Student: The target is TusD, a DsrE-family component of the bacterial TusBCD sulfur relay complex: MKILVHLTHGPSAPTQADRAFLIAKTAIEEGHQVSMFLAGAAVELMRDENLNQTLGIGETAITLRDSVNSIIEGGGKIVLSKVSCGARGIEEAELEGKKVELGMPNALVKMTVENDRVITYG
The starting binder is this nanobody: EVQLLESGGGEVQPGGSLRLSCAASGFTLSSRSSSWYRQAPGKQREWVSVITVRGGTNYAESVKGRFTISRDNAKNTLYLQMSSLRAEDTAVYYCTSFNVGRGRGERRTSYWGQGTLVTVKP

Structure prediction before any mutation:
Amino acid sequence: MKILVHLTHGPSAPTQADRAFLIAKTAIEEGHQVSMFLAGAAVELMRDENLNQTLGIGETAITLRDSVNSIIEGGGKIVLSKVSCGARGIEEAELEGKKVELGMPNALVKMTVENDRVITYG
Amino acid sequence: EVQLLESGGGEVQPGGSLRLSCAASGFTLSSRSSSWYRQAPGKQREWVSVITVRGGTNYAESVKGRFTISRDNAKNTLYLQMSSLRAEDTAVYYCTSFNVGRGRGERRTSYWGQGTLVTVKP
């Protein structure tokens, strides 16, 4: 199936962010086509300082960057709200090499219509 | 020593077929998810297809219906059967093998092959 994971929680809510990426990874392993849309504070998760952290579980060797890479390697797509990035001063240069896309509000609507199921961590 | 060795690339006419192989050594291919990527000259590397540990498969829209990923566990080998080839399919094709990593002590790893060139004549 095609599954959209919508996340609006950022670094200040690490459990919700961790769960969103865990569910996306789990859906990929179960053979689903997965997309994520990050909006609001969630776009800050793509800053290097946050990508280098372990969310929600302090004892693991897995970082947020590792989760992002696993999703991309499994054919997943990660879209960040361009409006949210602009509001937070996240420049395209900061996203270089991270294999993420930028989208306007119409992208979330389109992704919602094109996917079979939506899971929201918001 | 972990290795992924691609083979089966070559020149083909438009509409033709090729089967790419990726032989794994130093680990069990079926215990991990595996993907094919490709990189055309002057373009970014793009995901083509994935097969998961449980055997679920997924494809980029550009190859859906024309390419088939499969795995032979006895030979520890990943395949990409390509048909109805087009000039835009010309690229170096890479196989990868990865785990998604779920925390709790699991370290994420990603292995890559050297690539095999597929040229579809204009």
């Amino acid at each position: 199936m095609k599954i959209l994971v919508h996340l609006t929680h950022g670094p200040s809510a690490p459990t919700q962010a961790d769960r969103a990426f865990l569910i996306a990874k789990t859906a990929i392993e179960e053979g689903h086509q997965v997309s994520m849309f990050l909006a609001g504070a969630a776009v800050e998760l793509m800053r290097d300082e946050n990508l280098n952290q372990t969310l929600g579980i302090g004892e693991t060797a897995i970082t947020l960057r590792d989760s992002v890479n696993s999703i991309i390697e499994g054919g997943g797509k990660i879209v960040l709200s361009k409006v949210s990035c602009g509001a937070r001063g996240i420049e395209e240069a900061e996203l270089e090499g991270k294999k993420v896309e930028l989208g306007m509000p119409n992208a979330l609507v389109k992704m919602t219509v094109e996917n079979d199921r939506v899971i929201t961590y918001g | 020593e972990v290795q992924l060795l691609e083979s089966g690339g070559g020149e083909v006419q438009p509409g033709g077929s090729l089967r790419l192989s990726c032989a794994a050594s130093g680990f069990t291919l079926s215990s991990r998810s595996s993907s094919w990527y490709r990189q055309a000259p002057g373009k970014q590397r793009e995901w083509v297809s994935v097969i998961t540990v449980r055997g679920g498969t997924n494809y980029a829209e550009s190859v859906k219906g024309r390419f088939t990923i499969s795995r032979d566990n006895a030979k520890n080998t990943l395949y990409l059967q390509m048909s109805s080839l087009r000039a835009e399919d010309t690229a170096v094709y890479y196989c990868t093998s990865f785990n998604v990593g779920r925390g709790r002590g699991e370290r994420r790893t990603s292995y890559w092959g050297q690539g095999t060139l597929v040229t579809v004549k204009p």
Where do they meet?

Tutor: Mainly on two helical stretches of the target, around K25 to E30 and D66 to G74, and the adjoining loops. The binder's CDR3 supplies most contacts, joined by CDR1, CDR2 and the framework. Numbering runs sequentially along each chain, with no antibody scheme. All structures and outcomes here are computed, and none is confirmed by experiment. Each design is compared with the baseline, the best so far.

Student: What does the binder swap S33→R do? That CDR1 serine only grazes the target's E29.

Tutor: It is expected to hurt. The design has no reliable predicted placement, so there are no new contacts to read. Arginine may be too long for the space.

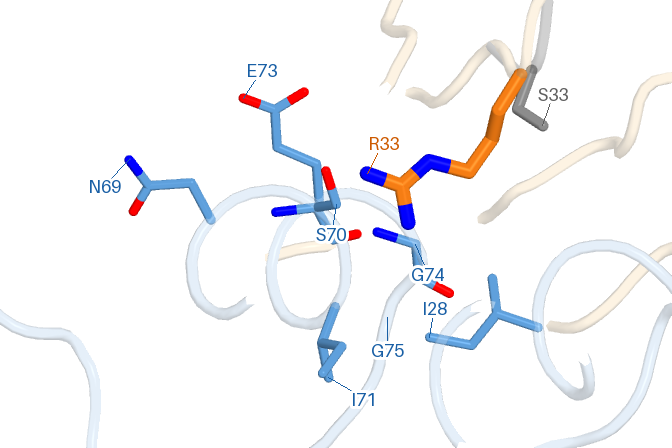
S33→R near target residues I28, S70 and E73, with the old side chain gray, the new one orange and the target blue. In every panel, a dashed line is a polar contact in that particular model; the discussion ignores those that don't recur across predictions.

Student: And S110→N? In CDR3, S110 hydrogen-bonds to the target's E73.

Tutor: It scores below the baseline, and its binding geometry is uncertain. A compact hydroxyl may fit beside that carboxylate better than a longer amide.

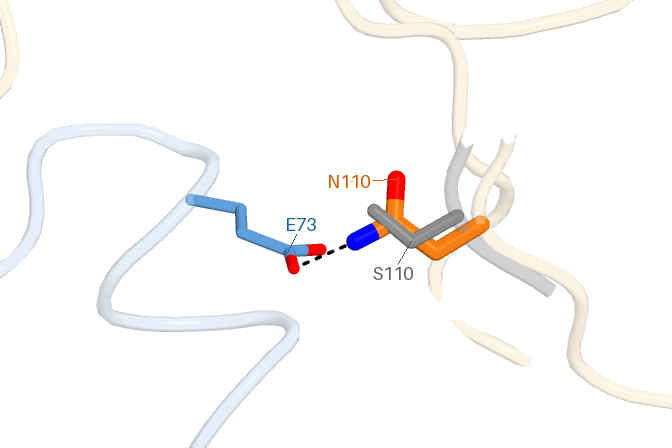
S110→N beside the target's E73.

Student: F98, also in CDR3, rests against the target's E73 and G74. What about F98→L?

Tutor: The modelled interaction gets weaker, with no dependable pose. Glycine leaves the helix backbone exposed, and a flat ring probably covers it better than branched leucine does.

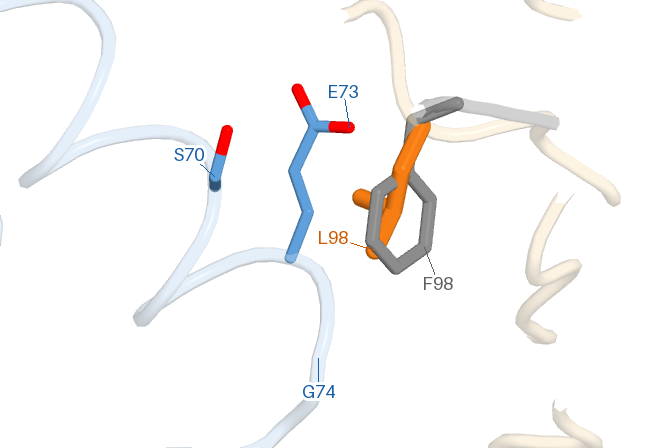
F98→L with target residues S70, E73 and G74.

Student: CDR3's R108 lies along the target's D66, N69 and S70, with a hydrogen bond to S70 and a salt bridge to E73. How does R108→Y fare?

Tutor: It is expected to help, and it joins the baseline. Tyrosine lies against all of those residues and hydrogen-bonds to E73, though the binder's N99 loses its backbone bond to S70. The ring may cover the helix well enough here to offset the lost salt bridge.

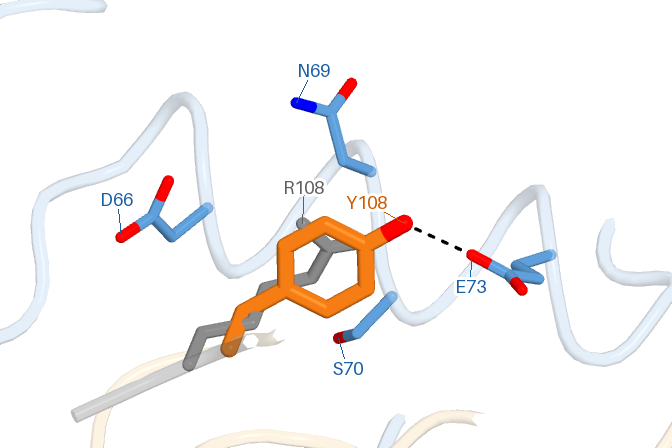
R108→Y with target residues D66, N69, S70 and E73.

Student: What if F98→H changes the ring over the target's E73 and G74?

Tutor: That design scores far below the baseline and cannot be placed with confidence. Histidine is smaller and more polar, which suggests that being flat is not enough here.

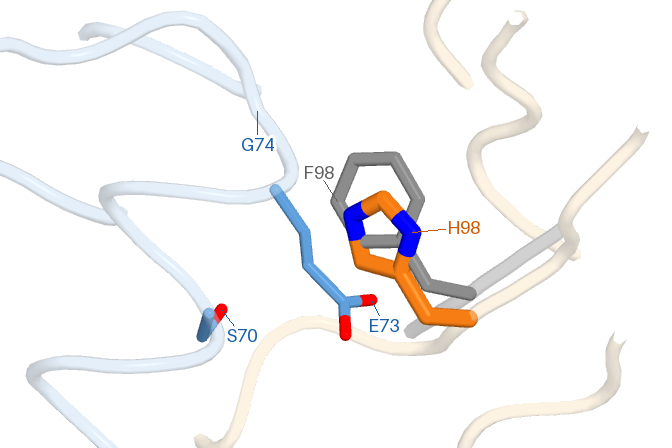
F98→H near the target's S70, E73 and G74.

Student: And Y108→N, replacing the tyrosine that spans the target's D66, N69, S70 and E73?

Tutor: It is expected to reduce affinity sharply. No trustworthy pose emerges, but asparagine is plausibly too short to cover that stretch and still reach E73.

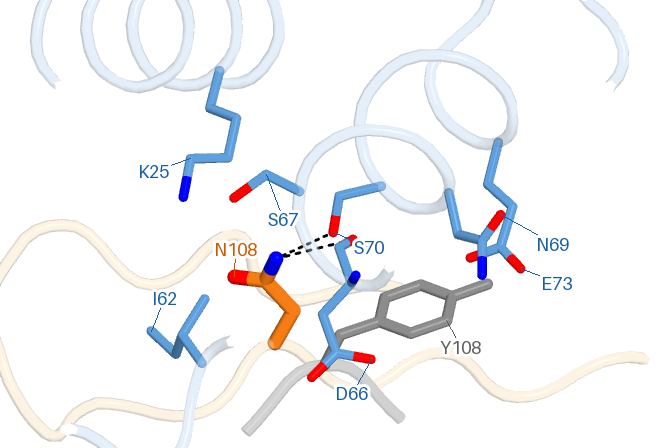
Y108→N among target residues including D66, N69, S70 and E73.

Student: In CDR1, S35 hydrogen-bonds to the backbone of the target's E73. What does S35→N do?

Tutor: It scores about the same, so S35 stays. Asparagine keeps the bond and also leans on E73. Elsewhere, the binder's Y37 gains a bond to that backbone, and its E61 forms a salt bridge with the target's K2. The contacts don't explain why these additions bring no gain.

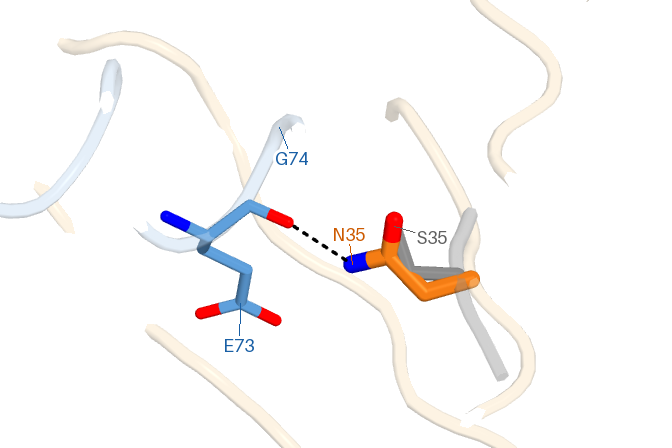
S35→N beside the target's E73 and G74.

Student: G105 in CDR3 just brushes the target's E59. What about G105→T?

Tutor: The modelled interaction is essentially unchanged, and glycine stays. Threonine finds no consistent partner, so this position probably contributes little directly.

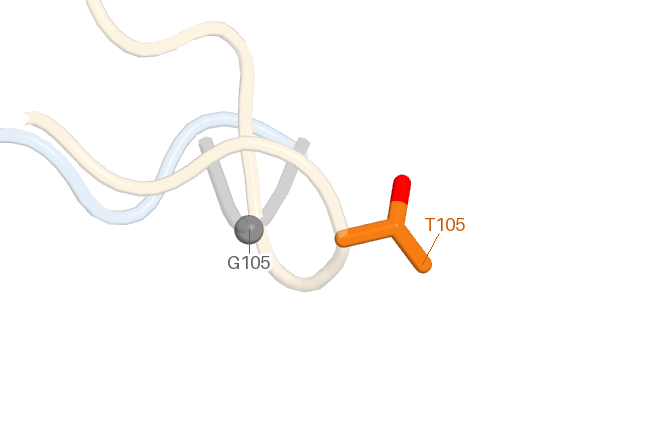
G105→T, with no target residue near enough to draw.

Student: How about R54→K and V100→M together? R54, in CDR2, skims the target's E29 and E30. V100, in CDR3, sits against K25, E29 and S70, and its backbone bonds to S70.

Tutor: The modelled interaction gets much stronger, and both swaps enter the baseline. K54 remains marginal. M100 keeps the backbone bond and meets the target's I28, E29 and S70, while the binder's R102 gains packing against E29. Methionine's reach to hydrophobic I28 is a plausible cause, but this design cannot separate the two swaps.

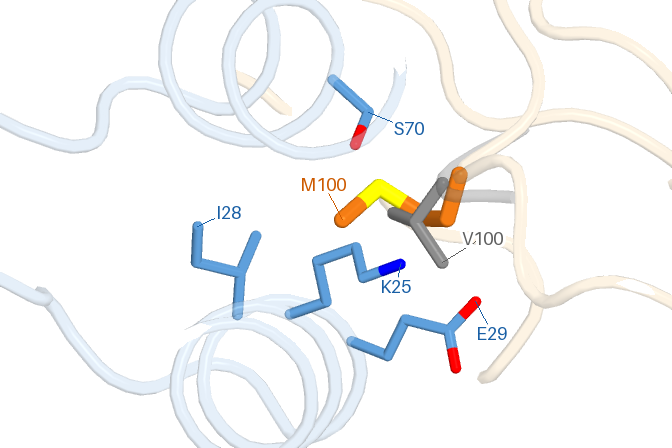
V100→M with target residues K25, I28, E29 and S70.

Student: Then what of M100→F with Y108→R? M100 touches the target's I28, E29 and S70, while Y108 covers D66, N69 and S70 and bonds to E73.

Tutor: The pair scores level with the baseline and is not kept. F100 adds contact with K25 but lacks the backbone bond, and R108 covers the same stretch as tyrosine, with a salt bridge to E73. The binder's K54 gains a salt bridge to the target's E30, while its T96 loses a hydrogen bond to E73. Gains and losses may cancel, or each swap may matter little.

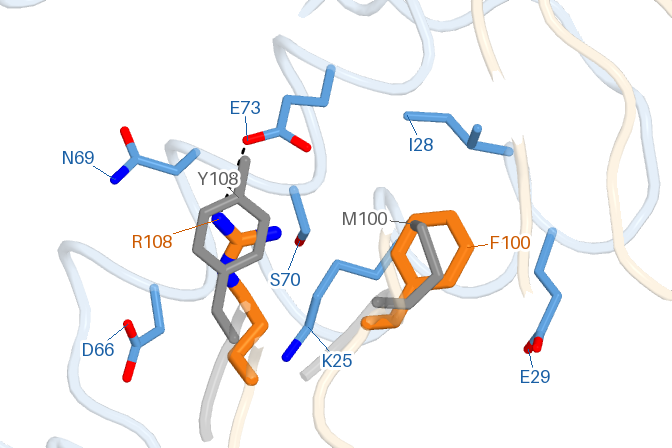
M100→F and Y108→R with target residues including I28, E29, D66 and E73.

Student: And M100→F alone, on that patch of I28, E29 and S70?

Tutor: Predicted affinity hardly moves, so methionine stays. The ring contacts the target's K25, I28, E29 and S70, and the binder's R102 loses its packing against E29. Either large hydrophobic side chain seems to serve. The comparison also suggests that, alongside K54 and F100, arginine and tyrosine are about equal at 108, so tyrosine's earlier advantage may depend on context.

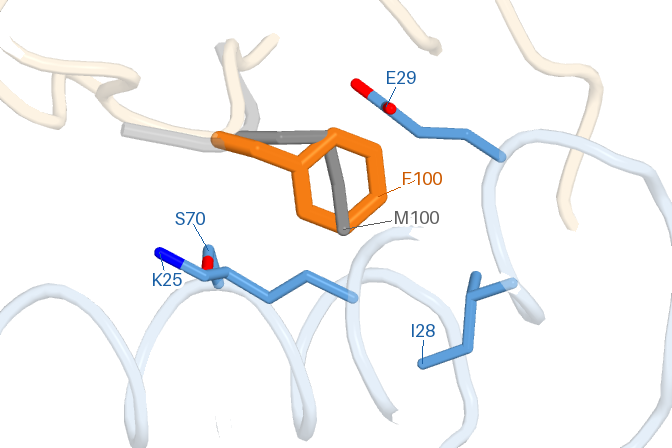
M100→F near the target's K25, I28, E29 and S70.

Student: S110 still bonds to the target's E73. What does S110→N do on this baseline?

Tutor: It is expected to hurt here too. This time asparagine is modelled making the E73 bond, so the contacts don't account for the drop. The larger amide may make that bond at some cost in fit.

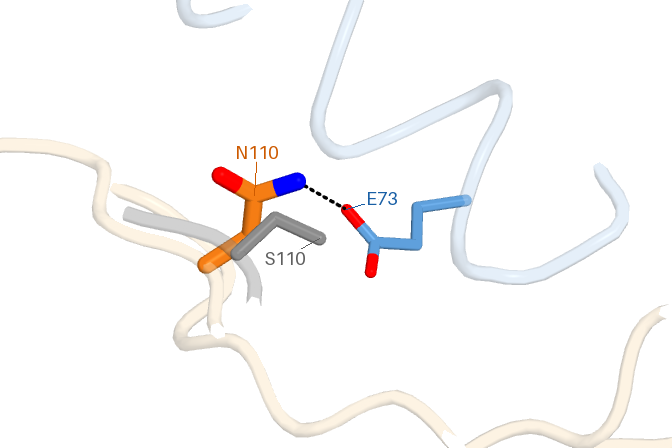
S110→N with target residue E73.

Student: What about F98→R with M100→S? F98 covers the target's E73 and G74, and M100 its I28, E29 and S70.

Tutor: The modelled interaction gets far weaker, leaving no convincing pose. Both hydrophobic side chains become polar, which likely strips away central packing, though neither swap can be blamed alone.

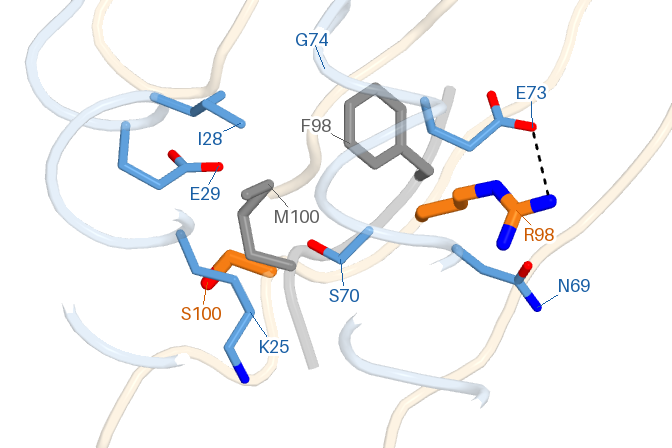
F98→R and M100→S with target residues including I28, E29, E73 and G74.

Student: In CDR2, N58 hydrogen-bonds to the backbone of the target's G31 and H32 and touches Q33. How does N58→V score?

Tutor: About even, so N58 remains. Valine cannot make those bonds but nestles against the same residues, and the binder's E61 gains a salt bridge to the target's K2. These contacts may make up for the lost bonds.

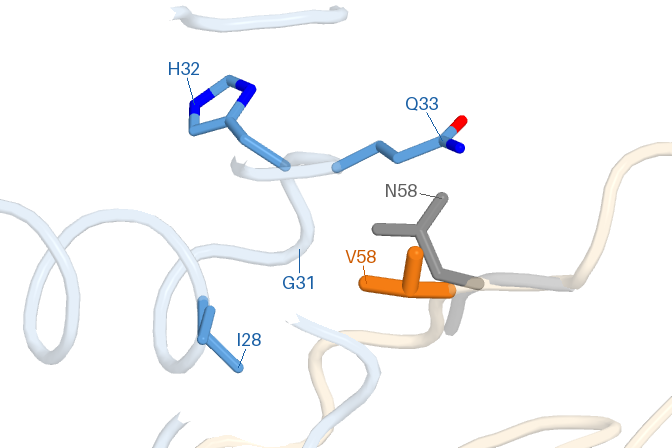
N58→V near target residues I28, G31, H32 and Q33.

Student: G101 in CDR3 bonds through its backbone to the target's K25. What does G101→P do?

Tutor: It is expected to enhance affinity and is carried forward. Proline keeps that bond and adds contact with the target's I62. New hydrogen bonds run from the binder's W47 and R104 to the target backbone at E73 and G58, respectively, and from Y108's backbone to the target's D66. The binder's M100 loses its bond to S70, and R102 its packing against E29. Proline restricts the backbone, so it may steady the loop in a suitable shape while adding hydrophobic contact.

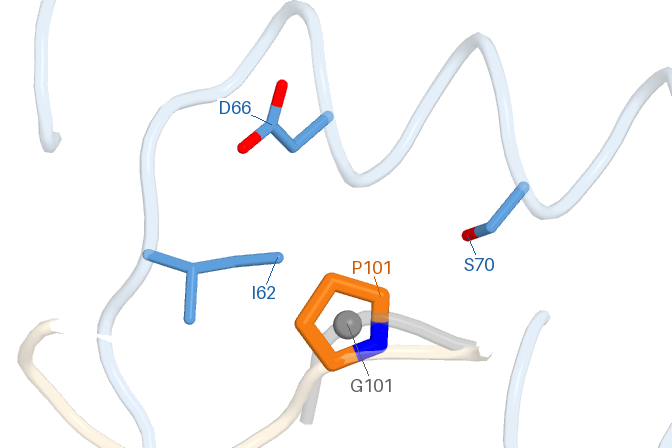
G101→P with target residues I62, D66 and S70.

Student: Which design comes out best overall?

Tutor: The one carrying R54→K, V100→M, G101→P and R108→Y. It scores far above the start, with a confidently predicted interface. Its sequence is: EVQLLESGGGEVQPGGSLRLSCAASGFTLSSRSSSWYRQAPGKQREWVSVITVKGGTNYAESVKGRFTISRDNAKNTLYLQMSSLRAEDTAVYYCTSFNMPRGRGERYTSYWGQGTLVTVKP

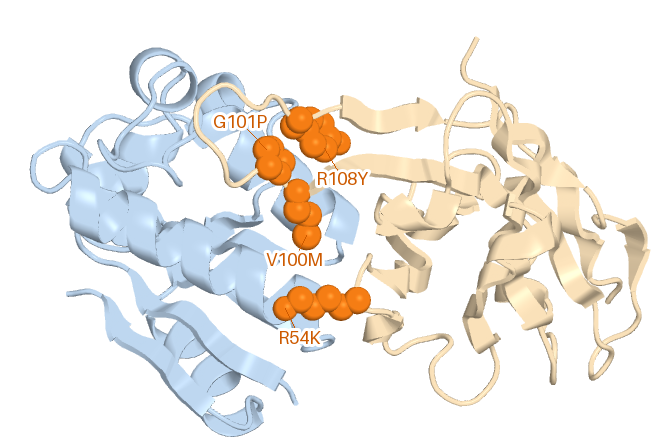
The whole final complex, with the target pale blue, the binder pale orange and side chains that differ from the start as orange spheres.

Student: So what does this target want from a binder?

Tutor: The predictions favor a CDR3 that lays hydrophobic side chains across the target's helices. That means phenylalanine at 98 over E73 and G74, methionine or phenylalanine at 100 reaching I28, and proline at 101 against I62. Position 108 suits a large side chain that covers D66, N69 and S70 and bonds to E73: tyrosine, or arginine in some settings.

Around that core, the best model gives the target's acidic residues polar partners. The binder's T96 and S110 bond to E73, R102 pairs with E29, and R107 with D66, though of these only S110 is varied. Binder positions 35, 58 and 105 tolerate the swaps tried, without gain. The predictions argue against arginine at 33, leucine or histidine at 98, asparagine at 108 or 110, and making 98 and 100 polar together.